# Nanobody variants against mouse Fgd5

The target is mouse FYVE, RhoGEF and PH domain-containing protein 5 (Fgd5), and the binder is a nanobody.

Target segment: RALVIAQELLSSEKAYVQMLQHLSLDFHGAVLRALENVEQEGREPLAQEELRQGLRELPAICDLHQGILESLEQRLGDCGEGQPQVADIFLAREQEFEHHAAHILQFDRYLGLLAESCLLSPRLATTVREFEQSSQGGGQSMKHRMLRVVQRLFQYQVLLTDYLNNLCPDSAEYDNTQSALTLISKVTDRANES

Starting nanobody: QLQLVETGGGLVKPGGSLRLSCVVSGFTFSRYWMAWVRQAPGKELEWVSSISSGGSYTYYEDSVKGRFTISTDNAKNTLYLQMSSLKPEDTAVYYCARESIYGRTLDYYFDYWGQGTQVTVSS

The site is largely helical. Target Leu147, Val150 and Phe154 form a hydrophobic patch, initially covered by binder Trp33, Tyr57 and Tyr59. Beside it, target Lys143 and Arg148 form salt bridges with binder Asp62 and Glu99, respectively.

All structures, and all judgments of whether binding rises, falls or holds, come from computation rather than measurement. Each variant is compared with the parent sequence, meaning the best design so far. Numbering is sequential along each chain and follows no antibody scheme.

## 1. W33F/L106Q

W33F/L106Q leaves predicted affinity about the same. In CDR1, the smaller Phe33 keeps target Gln151 and Phe154 but no longer reaches Leu147 or Val150. In CDR3, Gln106 gives up a marginal contact with target Gln18. The binder shifts, and new packing, including its Tyr32 against target Val158, may offset the losses. Neither replacement is kept.

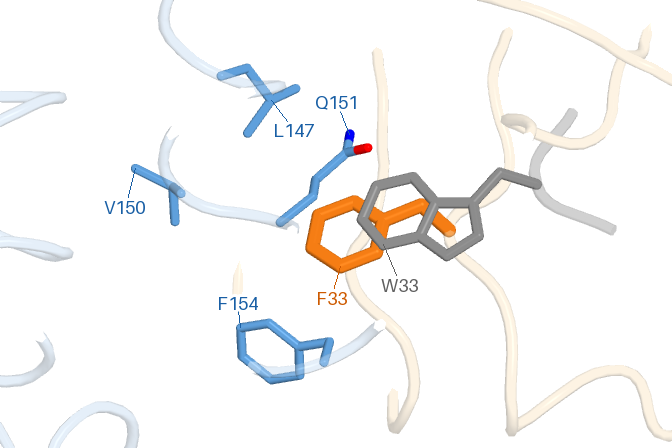
W33F among target Leu147, Val150, Gln151 and Phe154, with the old side chain gray, the new one orange and target residues blue. Throughout, dashed lines are the polar contacts of just the one model drawn; the text goes by what most predictions agree on, which may be fewer bonds.

## 2. E99H/S100L

E99H/S100L is predicted to diminish binding sharply and is dropped. In the parent sequence, CDR3 Glu99 hydrogen-bonds to target His144 and Gln151 and pairs with Arg148, which the binder's Ser100 backbone also engages. The variant cannot be placed reliably, so its contacts are unknown. Lost charge or added bulk could be responsible.

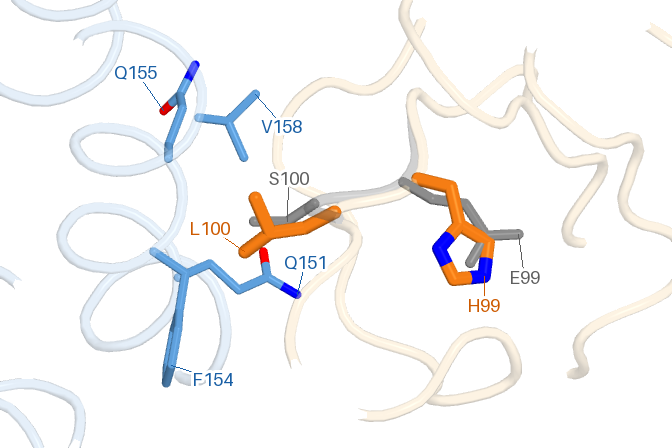
E99H/S100L near target Gln151, Phe154, Gln155 and Val158, with the old binder overlaid on the new pose.

## 3. Y108S/Y112S

Y108S/Y112S outperforms in silico and becomes the parent sequence. Binder Tyr108 only grazes target Arg148, while Tyr112 and both new serines lack stable contacts. Elsewhere in CDR3, Ile101 trades target Gln155 for Val158, and Tyr102 gains target Glu8 and Arg152, although Glu99 and Ser100 each lose a hydrogen bond. Removing the rings may let the loop settle differently.

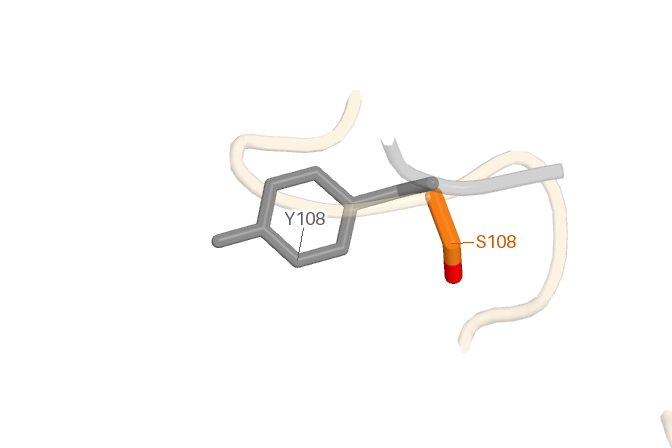
Y108S, with no target residue close enough to be drawn.

## 4. E99H/Y102F/R104T

Predicted affinity decreases with E99H/Y102F/R104T, so these CDR3 replacements are discarded. His99 preserves the hydrogen bond to target Gln151. Phe102, lacking a hydroxyl, loses the bond to target Asp162 along with contacts to Glu8, Arg152 and Val158, retaining only Leu159. Thr104 brushes target Ala15, whereas arginine forms a salt bridge with Glu8. The lost polar contacts plausibly explain the decline, though no replacement is tested alone.

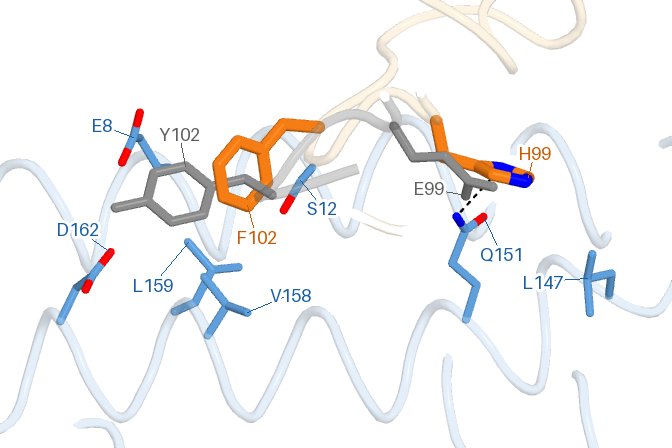
Y102F and E99H with target Glu8, Gln151, Val158, Leu159 and Asp162.

## 5. Y59Q/E99Q

Y59Q/E99Q is expected to make little difference, and the parent sequence stands. In CDR2, Gln59 still lies against target Leu147 and hydrogen-bonds to Asp108 instead of Asn192. Binder Gln99 loses the hydrogen bond to target Gln151. New framework contacts with target Gly138 and Gly139 may compensate.

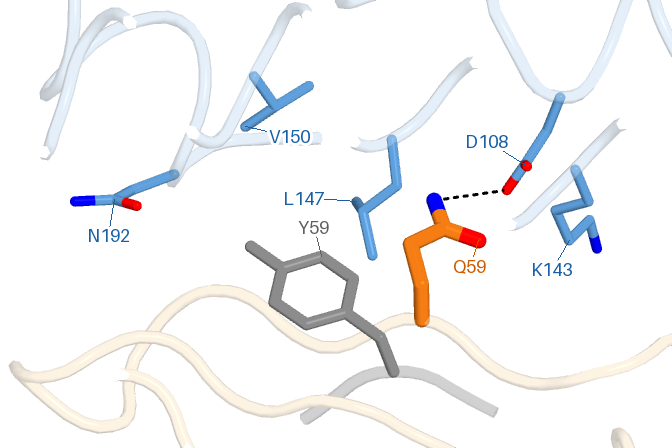
Y59Q with target Asp108, Lys143, Leu147, Val150 and Asn192.

## 6. I101F/G103D/S108E/S112H

I101F/G103D/S108E/S112H is predicted to boost binding slightly, and all four CDR3 replacements carry forward. Phe101 extends packing from target Val158 to Gln155 and Leu159, and its backbone bonds to Gln155. Asp103 forms a salt bridge with target Arg148, where glycine offered only faint contacts nearby. Glu108 skims that arginine, and His112 has no stable partner.

The pose shifts, with binder Glu99 regaining target His144 and Arg148 while binder Tyr102 loses several contacts. This trade may explain the modest gain.

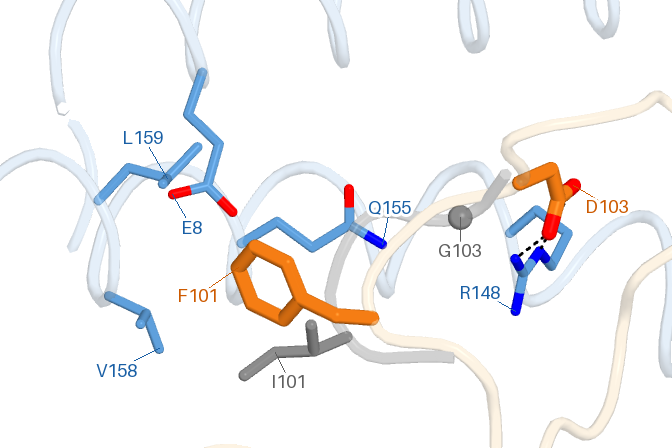
I101F and G103D near target Arg148, Gln155, Val158 and Leu159, with the old binder overlaid on the new pose.

## 7. F101I/L106F

F101I/L106F underperforms in silico and is set aside. Binder Ile101 holds target Gln155 and Val158 but releases Leu159. Binder Phe106 retains target Met19 but loses leucine's contact with Gln136. Reduced packing at either position could account for the result.

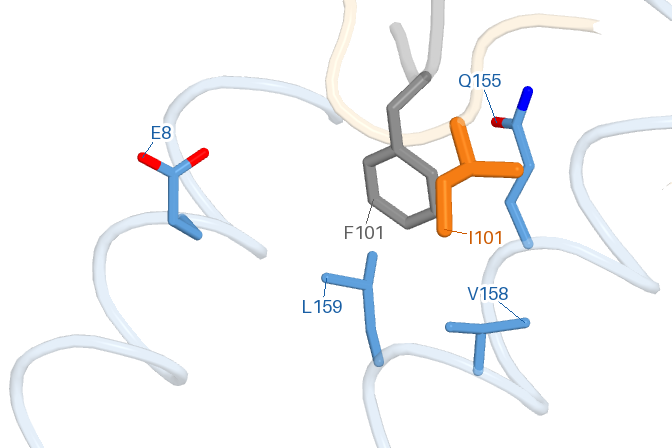
F101I with target Glu8, Gln155, Val158 and Leu159.

## 8. G54S/D103M

G54S/D103M is expected to hurt binding and is not retained. CDR2 position 54 has no lasting target contact before or after. Binder Met103 rests against target Tyr16 and Arg148 but cannot reproduce aspartate's salt bridge. That loss is a plausible cost here, although an indirect effect of Ser54 remains possible, since neighbouring Ser52 loses target Phe154.

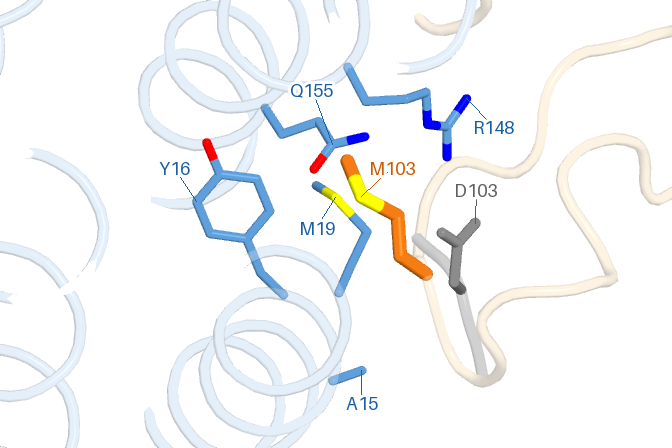
D103M with target Ala15, Tyr16, Met19, Arg148 and Gln155.

## 9. Y57H/F101V/L106E/D107Y

With Y57H/F101V/L106E/D107Y, predicted affinity increases, giving a new parent sequence. In CDR2, His57 leaves target Phe154 and Asp189 and hydrogen-bonds to Asn192 and the Ala191 backbone. Binder Val101 keeps phenylalanine's packing partners, though not its backbone bond.

Binder Glu106 retains target Met19 and adds packing with Gln18 and His22, a hydrogen bond to His22 and a salt bridge with Arg145. Where binder Asp107 hardly meets the target, Tyr107 covers Ser135 and Gln136 and bonds to the Ser135 backbone. Both appear well matched to this partly polar surface, but the four replacements share the credit.

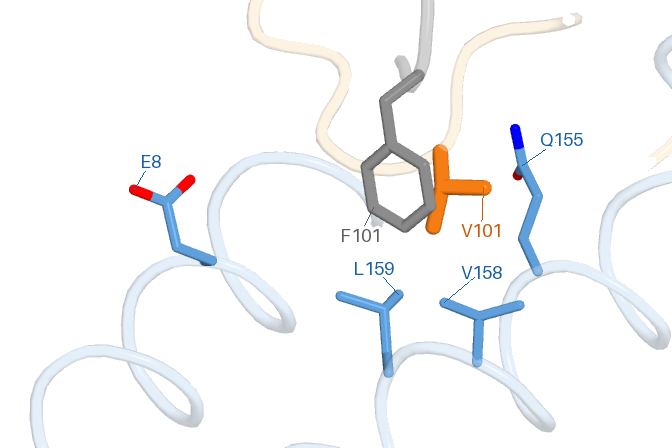
F101V with target Glu8, Gln155, Val158 and Leu159.

## 10. S53P/D103M

S53P/D103M roughly ties in silico and is not adopted. In CDR2, Pro53 firms up a marginal contact with target Phe154. Binder Met103 exchanges polar links to target Arg148 and Gln155 for packing against Ala15 and Tyr16 and a backbone bond to Ser12. Binder Arg31 loses target Val158 and Asp162. Gains and losses seem to balance, so Asp103 is not indispensable.

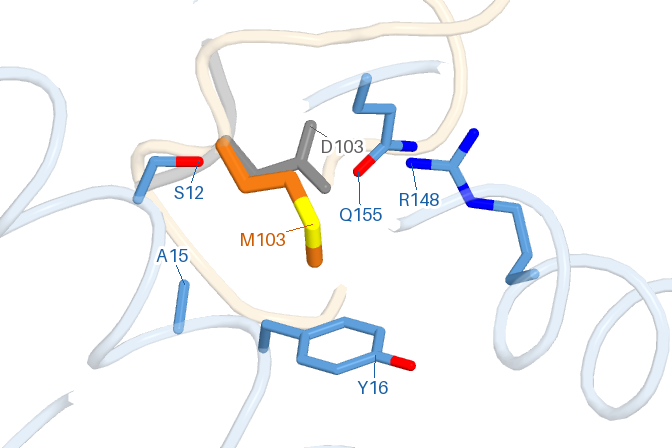
D103M with target Ser12, Ala15, Tyr16, Arg148 and Gln155.

## 11. R31N/Y59K

Predicted affinity decreases steeply with R31N/Y59K, which is rejected. In the parent sequence, CDR1 Arg31 engages target Val158 and pairs with Asp162, while binder Tyr59 covers target Leu147. No dependable binding geometry emerges for the variant, so contacts cannot show which replacement matters more.

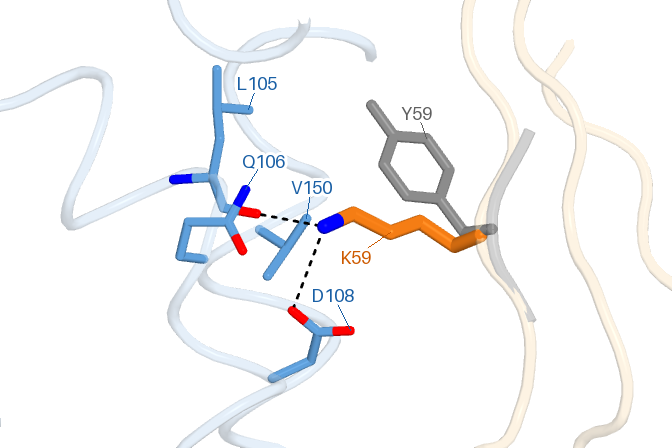
Y59K near target Leu105, Gln106, Asp108 and Val150, with the old binder overlaid on the new pose.

## 12. Y59R

Y59R alone is predicted to diminish binding greatly, and the parent sequence is unchanged. Tyrosine's packing against target Leu147 gives way to an uncertain pose. Glutamine is tolerated here in variant 5, so losing the ring is probably not the whole explanation. A positive charge may sit poorly beside hydrophobic Leu147 and basic Lys143 on the target, which would also fit the lysine result.

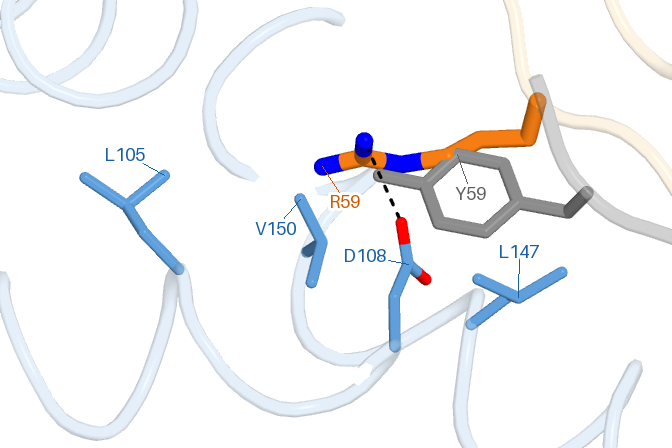
Y59R with target Leu105, Asp108, Leu147 and Val150.

## 13. V101I/E106L/Y107D

V101I/E106L/Y107D underperforms by a wide margin in silico and is discarded. It restores three starting residues in CDR3. Ile101 loses target Leu159, Leu106 keeps only target Met19, and Asp107 has no persistent contact. Binder Ser100 and Glu108 also lose hydrogen bonds to target Arg148. This supports the importance of the three positions as a group, without separating them.

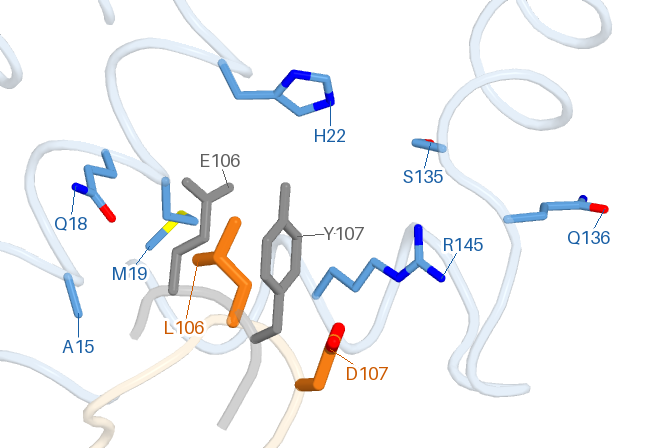
E106L and Y107D with target Gln18, Met19, His22, Ser135, Gln136 and Arg145.

## 14. S53P/D103M/T105S

S53P/D103M/T105S leaves predicted binding essentially level and is not carried forward. As in variant 10, binder Pro53 meets target Phe154, Met103 leaves target Arg148 and Gln155 for Ser12, Ala15 and Tyr16, and binder Arg31 loses its partners. CDR3 position 105 only brushes target Ala15 as either threonine or serine, suggesting that its methyl group contributes little.

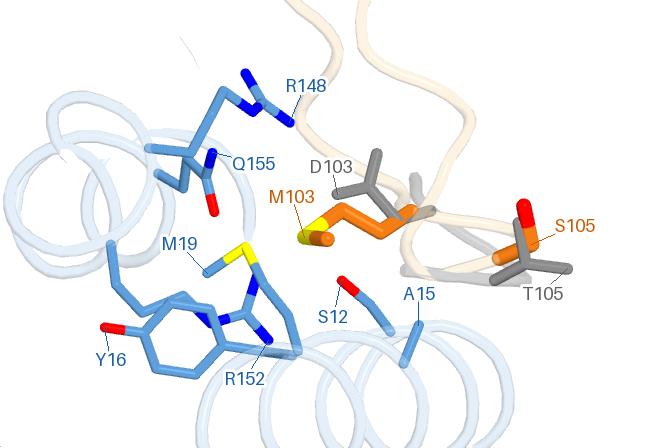
D103M and T105S with target Ser12, Ala15, Tyr16, Arg148 and Gln155.

## What the target wants

The best design is variant 9, which carries Y57H/I101V/G103D/L106E/D107Y/Y108E/Y112H relative to the start. It far outperforms the starting nanobody in silico, and its interface is confidently modelled.

Final nanobody: QLQLVETGGGLVKPGGSLRLSCVVSGFTFSRYWMAWVRQAPGKELEWVSSISSGGSHTYYEDSVKGRFTISTDNAKNTLYLQMSSLKPEDTAVYYCARESVYDRTEYEYFDHWGQGTQVTVSS

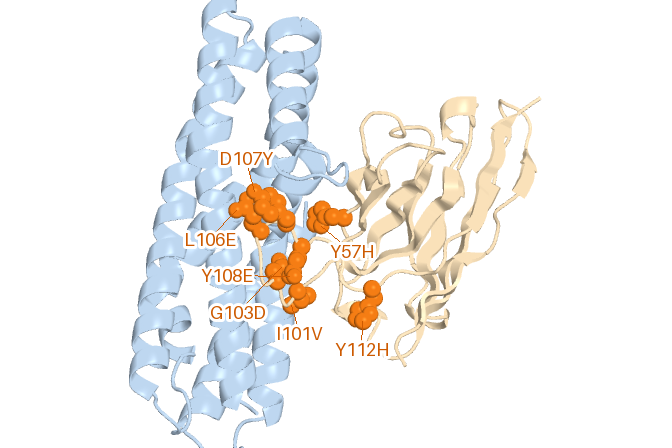
The final complex, with the target pale blue, the binder pale orange and side chains that differ from the start as orange spheres.

The predictions favor hydrophobic cover bordered by complementary charges. Binder Trp33 and Tyr59 cover the patch around target Leu147, although phenylalanine at 33 and glutamine at 59 are tolerated in the combinations tried. Binder position 101 appears to suit a hydrophobic side chain that reaches target Leu159, as valine and phenylalanine do.

Around that core, the favored design sets acidic Glu99 and Asp103 against target Arg148, and Glu106 against target Arg145. Binder Arg31 and Tyr102 engage target Asp162, binder Arg104 pairs with target Glu8, and the aromatic binder Tyr107 extends the interface to target Ser135 and Gln136.

The clearest thing to avoid is arginine, and probably lysine, at binder position 59. The predictions also disfavor E99H/S100L, changes that strip the polar contacts from 102 and 104 together, keeping tyrosines at both 108 and 112, and jointly returning 101, 106 and 107 to their starting residues.